# Fitting a minibinder to a cyanobacterial lysozyme

The surface covered by this binder is a mostly helical face of a lysozyme from Cyanophyceae, where leucines and aromatic rings lie among charged side chains. The binder has 64 residues and meets it with three helices and their connecting loops.

Target sequence: MGYGHTGTVKSGMKITEAQAEQRLKRELKKFEIAVENALKTSVNDNQFSALVSFTFNLGSDNLRRSTLLQLLNNGKTQQAADEFLKWNQAGRQVLKGLTFRRQAERALFLGEDWRPFRDDNG

Starting binder: MSEEELEILDKVMERYADEYLEHEEEIKKRQPRRRSVKGLIEMFKSDPELRRSFAKAFLARMNA

Co-folded model of the target and the binder:
Amino acid sequence: MGYGHTGTVKSGMKITEAQAEQRLKRELKKFEIAVENALKTSVNDNQFSALVSFTFNLGSDNLRRSTLLQLLNNGKTQQAADEFLKWNQAGRQVLKGLTFRRQAERALFLGEDWRPFRDDNG
Amino acid sequence: MSEEELEILDKVMERYADEYLEHEEEIKKRQPRRRSVKGLIEMFKSDPELRRSFAKAFLARMNA
């Protein structure tokens, strides 16, 4: 364990920047591996990024059980892309922020420009 | 969930994205079999709301 953890208390601040950075690297690698282990077909780098983003948010169990993954592994790539949009709820409420994130992930998965989903039409 | 912890994670994720993009070629040479996640990193970098969404999920797991 690293020296200096005596200054880290659990009463109000749980992590340091160094701890957060180390954990982020481990989490990203963990989810990259989880996506690789779940895939039974080839994907391009954009599709891989979108799947890692999805899995980072929802966890490996949800990826493994998703219709998204089942469709992708059966070569139904366009149908798999649309499945991202279904994962937009917290509890039983559709959240606009999750919908935006799923839309961006779907666009990335398809190699499309994901930025148009931010509407700043003034 | 602590707002202070979210701010720390947000800062860390933005810095990670900057470092990844700055060192992309070195990373590819060092780990040629590791798939690129550049698209994910660009989302971290480019959109504070998306980055915050990642930070919230990350924090929830750290506090579990």

Binder helix 1 runs along the target from I15 to L28, and the following loop reaches target E32, D45 and F48. Helix 2 lies against target V52, S53 and W114, while helix 3 covers target F56, F100 and R101.

All structures and binding effects here are inferred by computation, not observed in experiments. Each variant is built on and compared with the reference, the best design so far, which is initially the starting binder.

## 1. K11→V, M13→K and Y16→F

In helix 1, K11 forms a salt bridge with target E17, M13 rests against target L24 and F56, and Y16 lies along target L24, K25 and L28. The variant ranks far worse.

The model cannot place it reliably, so there are no new contacts to read. A charge at the hydrophobic site of residue 13 is a plausible cause, though that change is not tested alone.

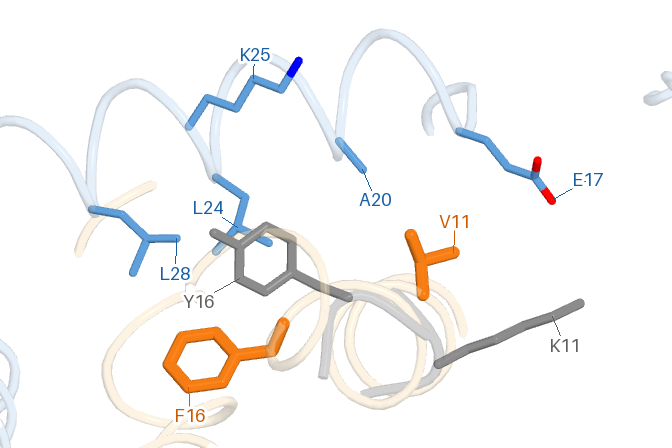
Y16→F and K11→V near target E17, L24, K25 and L28, with old side chains gray, new ones orange and target residues blue. Throughout, dashed lines are the polar contacts of just the one model drawn; some don't hold up in repeat predictions, and the text doesn't count them.

## 2. S36→Y

The small loop residue S36 sits against target D45. With tyrosine here, the design is less likely to bind, by the model. The ring only grazes target D45, F48 and S49, suggesting that the extra bulk finds no pocket.

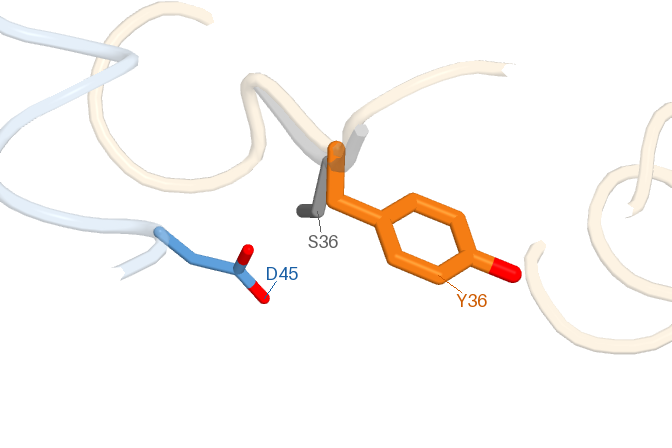
S36→Y beside target D45.

## 3. L40→M

L40, in helix 2, contacts target V52 and S53. Methionine ranks better, and this variant becomes the reference.

M40 keeps both contacts, reaches target L28 and S49, and makes a backbone hydrogen bond to the latter. Binder V37 and M43 also gain contacts, although M13 loses target F56. The longer, unbranched side chain probably follows this largely hydrophobic surface more closely than leucine can.

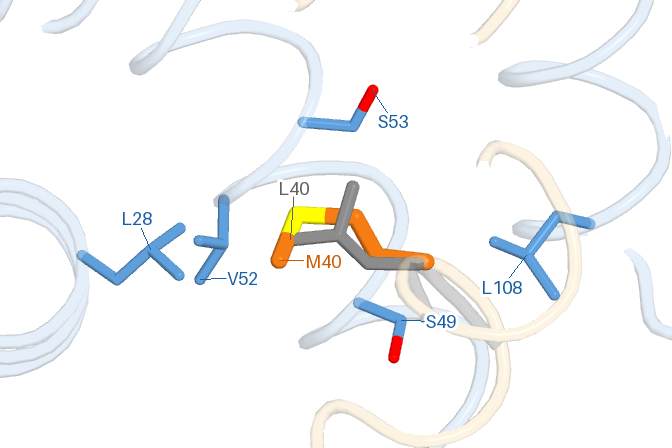
L40→M among target L28, S49, V52 and S53.

## 4. S53→Q

The binder's S53, in helix 3, hydrogen bonds to target R101 through both side chain and backbone. The change ranks worse.

Q53 merely brushes target L98 and R101, and binder A57 comes away from target F56. Glutamine can hydrogen bond too, but seems too long for this spacing.

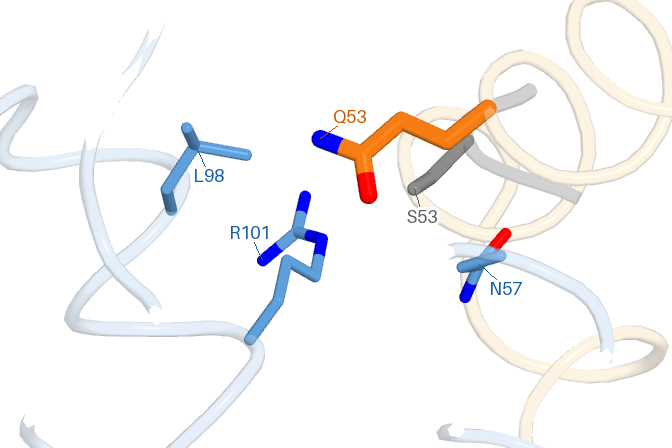
S53→Q near target N57, L98 and R101.

## 5. R30→E, S36→Y and E49→D

R30 in helix 1 has no lasting target contact, S36 leans on target D45, and E49 in helix 3 skims target G97 and F100. Together the changes rank worse.

E30 and D49 find no steady partner, Y36 again makes only faint contact, and binder M43 loses target A104. The tyrosine, already unfavorable alone, may be explanation enough.

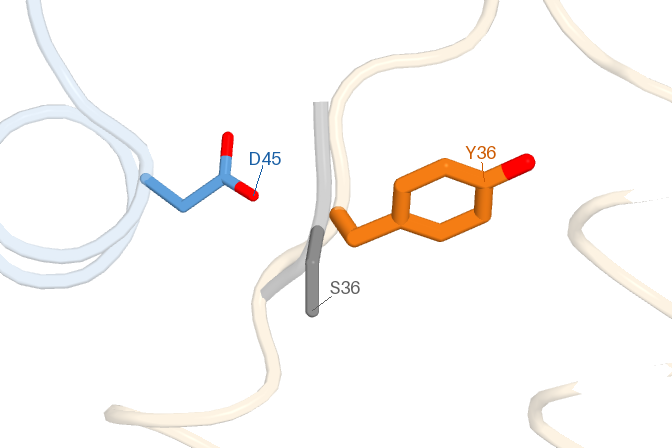
S36→Y next to target D45.

## 6. V12→A, S46→E and A57→D

These changes span all three helices. V12 contacts target E17, A20 and E21, S46 lightly touches target W114 and R115, and A57 rests on target F56. The ranking is about the same, so the reference stays.

E46 forms a salt bridge with target R115, while D57 pairs with target R101 and hydrogen bonds to target N57. However, A12 no longer reaches target E17, and binder K11 and R61 lose their salt bridges. The gains and losses may cancel.

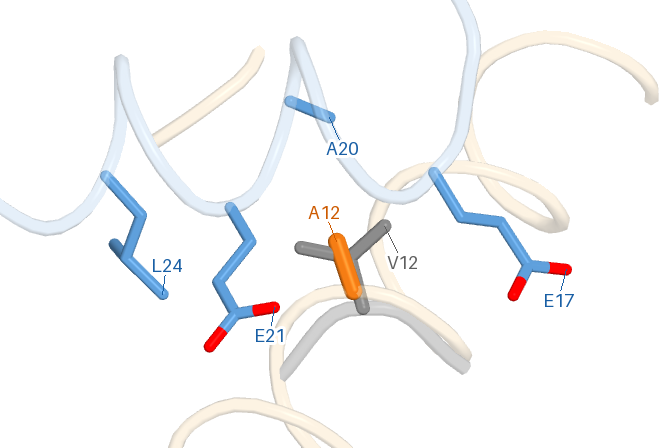
V12→A facing target E17, A20 and E21.

## 7. K11→I, K38→R and E49→L

K11 pairs with target E17, whereas K38 in helix 2 just reaches target S49, and E49 is at the fringe of target G97 and F100. This variant ranks about level with the reference and is not kept.

I11 gives up the salt bridge, R38 remains marginal, and L49 has no stable contact. Binder E19 is no longer close to the like charge of target E21, which may compensate, or the bridge may simply matter little.

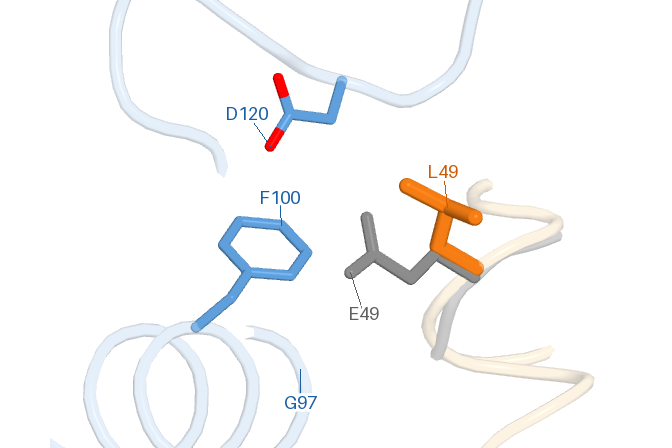
E49→L near target G97, F100 and D120.

## 8. V12→P, G39→E and E49→D

V12 sits against target E17, A20 and E21, the backbone of G39 in helix 2 hydrogen bonds to target S49, and E49 is peripheral. By the model, the result is far less likely to bind.

No dependable arrangement of the complex emerges. Proline could disrupt helix 1, and glutamate could crowd the close approach that glycine allows, but their effects cannot be separated.

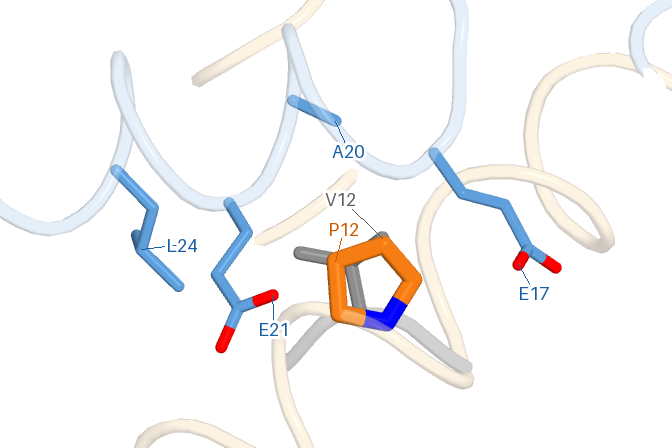
V12→P with target E17, A20, E21 and L24.

## 9. E49→L, F54→R and F58→Y

Along helix 3 from the peripheral E49, F54 nestles among target S53, F56 and R101, and F58 covers target R23, L24 and F56. The combination ranks far worse.

The binder shifts, leaving L49 grazing target D119 and D120. R54 hydrogen bonds to target S53 and pairs with target E105, while Y58 meets target R23 and E27 but loses L24 and F56. The new polar bonds apparently cannot repay the lost hydrophobic packing.

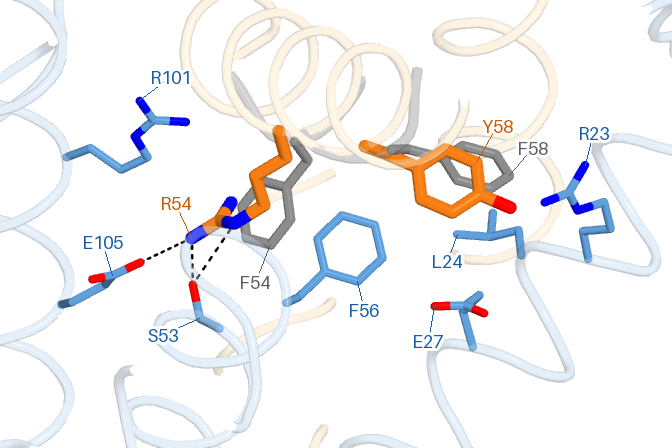
F58→Y and F54→R among target R23, E27, S53, F56 and E105.

## 10. K11→V, R35→I and F54→H

K11 bridges to target E17, loop residue R35 lies on target F48, and F54 contacts target S53, F56 and R101. This design ranks far worse than the reference.

V11 loses the bridge and binder S36 leaves target D45. Yet I35 and H54 keep their neighbors, and H54 adds a hydrogen bond to target R101. The contacts do not explain so large a drop, though histidine may be too small and polar for its site.

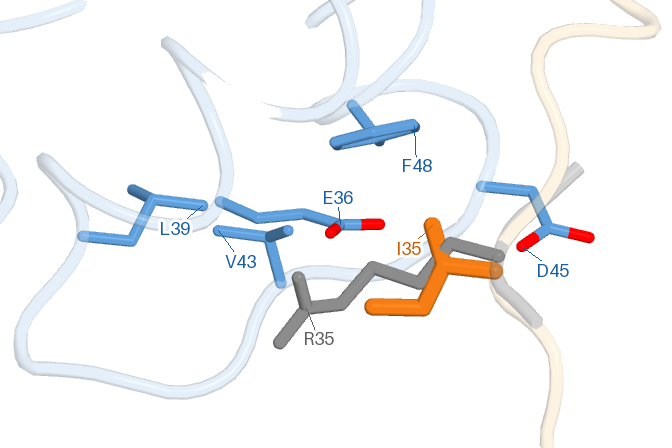
R35→I near target V43, D45 and F48.

## 11. R34→D

In the reference, loop residue R34 makes only glancing contact with target E32. Reversing its charge makes binding less likely, by the model. D34 ends up near target D45, so repulsion is the probable cause: charge can matter even where packing is minimal.

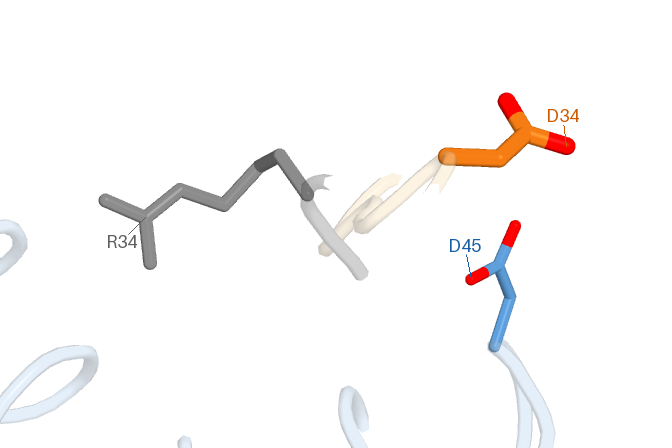
R34→D near target D45, with the old binder overlaid on the new pose.

## 12. V12→A, R34→E and R35→P

V12 touches target E17, A20 and E21, R34 skirts target E32, and R35 rests on target F48. The variant ranks far worse.

E34 sits near another acid, target E36, while P35 retains target F48. A12 loses target E17, and binder K11 loses its salt bridge there. Stripping both arginines from a loop facing acidic residues is a likely problem, and proline may also strain the backbone.

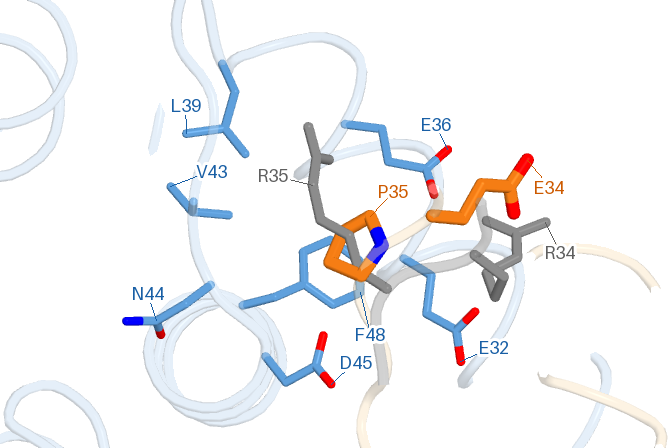
R35→P and R34→E near target E32, E36, D45 and F48.

## 13. F54→I

Here the only change is to F54, whose ring meets target S53, F56 and R101. Isoleucine leaves the design far less likely to bind, by the model.

I54 holds only target F56. The loss spreads, as binder L50 separates from target F100 and W114, and binder D47 from W114. The flat ring appears to seat this whole region in a way that a shorter, branched side chain cannot.

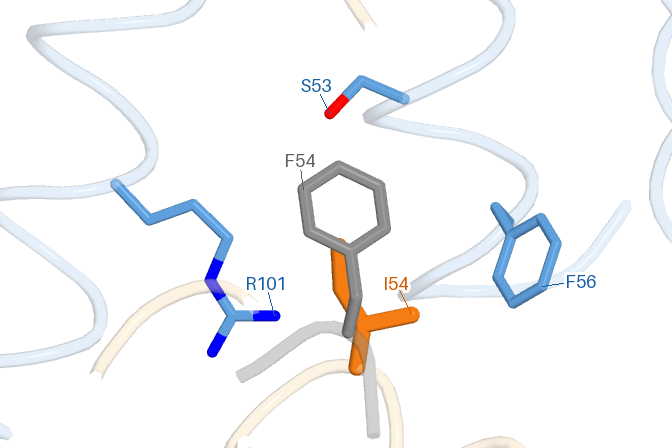
F54→I against target S53, F56 and R101.

## 14. Y16→F, A57→S and F58→N

Y16 lines target L24, K25 and L28, A57 touches target F56, and F58 spans target R23, L24 and F56. The result ranks worse.

F16 preserves its contacts, and S57 adds hydrogen bonds to target N57 and R101. N58 keeps only target F56, making this small polar residue on a hydrophobic patch the leading suspect.

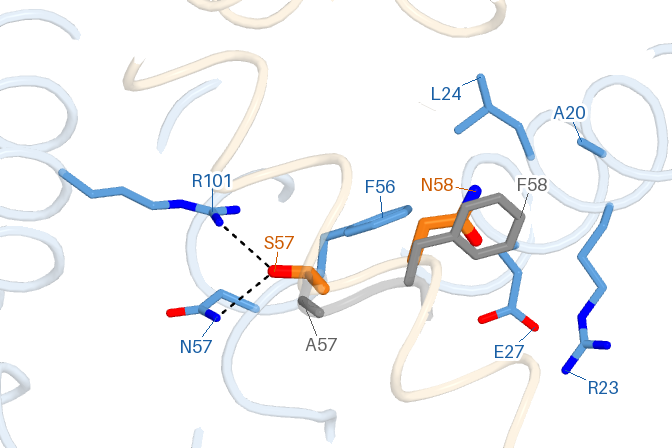
F58→N and A57→S near target R23, L24, F56, N57 and R101.

## 15. E42→N, F58→M and R61→P

E42 in helix 2 brushes target W114, and F58 contacts target R23, L24 and F56. R61, late in helix 3, pairs with target E27, lies against target F31 and hydrogen bonds to the backbone of target F56. These changes rank worse.

N42 stays marginal, and M58 keeps the old partners while adding target E27. P61 loses all steady contact and may distort the helix, which makes it the likeliest cause. Binder V37, D47 and L50 also lose some packing.

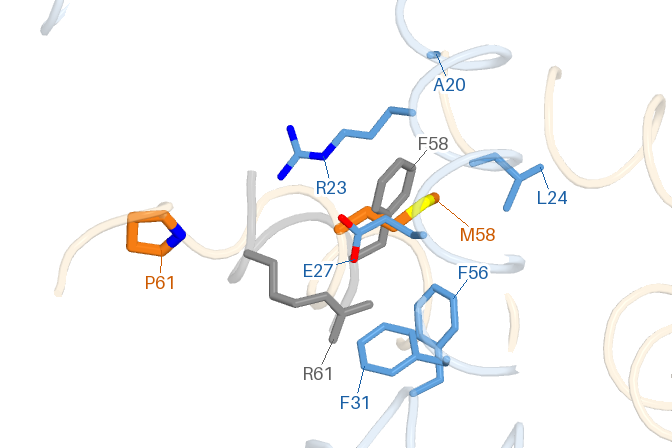
F58→M and R61→P beside target R23, L24, E27, F31 and F56.

## 16. F54→Y, A57→D and F58→L

All three residues touch target F56 from helix 3. F54 also meets target S53 and R101, and F58 meets target R23 and L24. The variant ranks better and becomes the reference, carrying M40 with it.

Y54 preserves the ring's packing and adds a hydrogen bond to target S53. D57 hydrogen bonds to target N57 and forms a salt bridge with target R101, while L58 lies on target R23, L24 and E27. Helix 1 gains packing, though M40 loses target S49. Adding polar bonds while keeping hydrophobic cover probably helps, but no single change can take the credit.

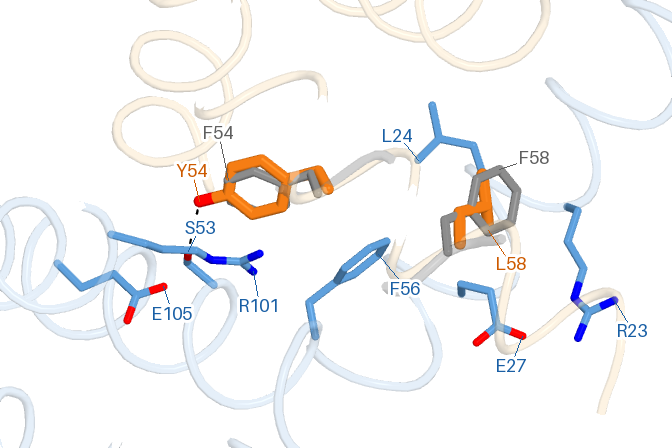
F58→L and F54→Y among target R23, L24, E27, S53, F56 and R101.

## 17. V37→I

Loop residue V37 sits among target E32, F48 and V52. Isoleucine is about as likely to bind, by the model, so valine stays.

I37 additionally reaches target L28, while binder S46 loses its hydrogen bond to target R115. The site seems to accept an extra carbon without rewarding it.

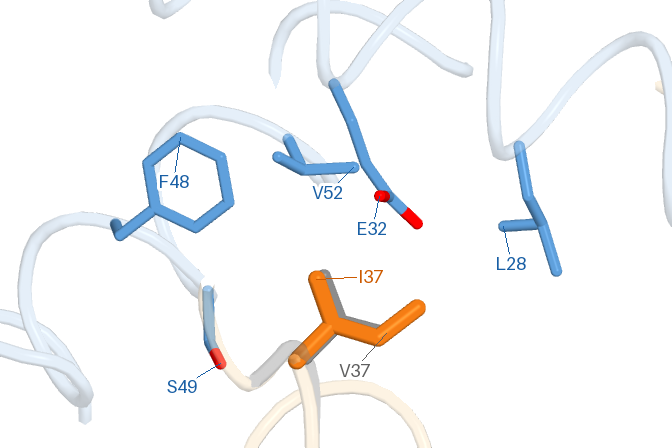
V37→I among target L28, E32, F48 and V52.

## 18. K11→R, Y16→V and S46→E

K11 pairs with target E17, Y16 covers target L24, K25 and L28, and S46 touches target W114 and hydrogen bonds to target R115. The ranking is essentially unchanged, and the reference stands.

R11 keeps the salt bridge, and the smaller V16 contacts target E21 and L24. New bridges join binder E46, E19 and K28 to target R115, K25 and D45, respectively, perhaps offsetting the missing ring.

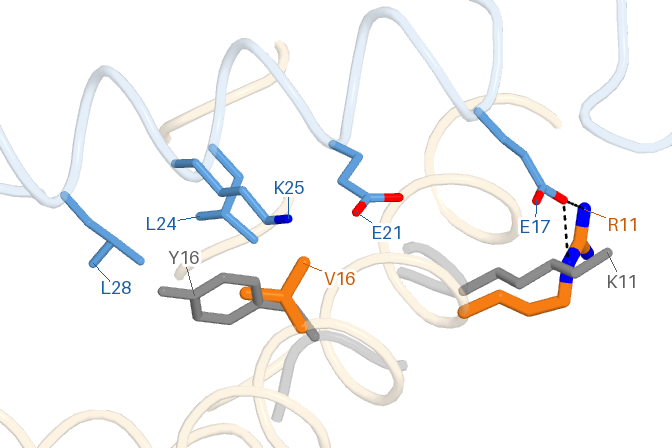
Y16→V and K11→R along target E17, E21, L24, K25 and L28.

## What this lysozyme wants from a binder

The best design overall is variant 16, which carries L40→M, F54→Y, A57→D and F58→L and ranks far better than the start.

Final binder: MSEEELEILDKVMERYADEYLEHEEEIKKRQPRRRSVKGMIEMFKSDPELRRSYAKDLLARMNA

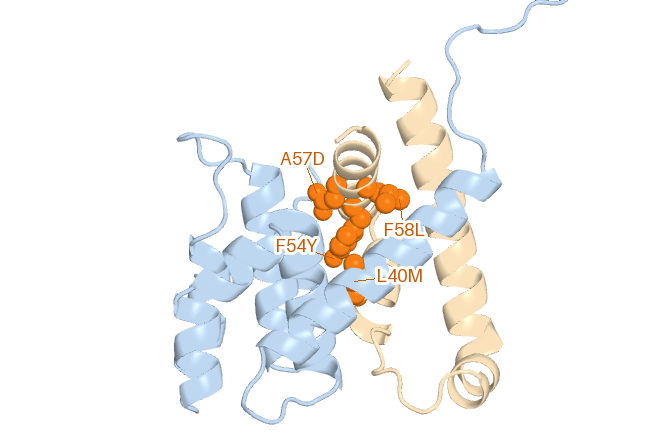
The final complex, with the target pale blue, the binder pale orange and side chains that differ from the start as orange spheres.

The predictions favor a well-packed center around target V52, S53 and F56. Binder position 40 does better with methionine than leucine, and position 54 appears to need a six-membered aromatic ring, either phenylalanine or tyrosine. Combined changes suggest a hydrophobic residue at 58 to cover target L24, with aspartate at 57 facing target N57 and R101.

Around that center, the model prefers small serines at binder positions 36 and 53, and arginine over an acid at 34. Arginines at 35 and 61 also look worth keeping, although neither is tested alone. Positions 11, 16, 37 and 46 seem more tolerant.

The predictions argue against negative charge at binder position 34, bulk at 36 or 53, and isoleucine at 54. Less directly, they disfavor arginine or histidine at 54, prolines in the contacting helices, and charges at 13 or 39. Extra hydrogen bonds and salt bridges accompany better predicted binding only where the central packing survives.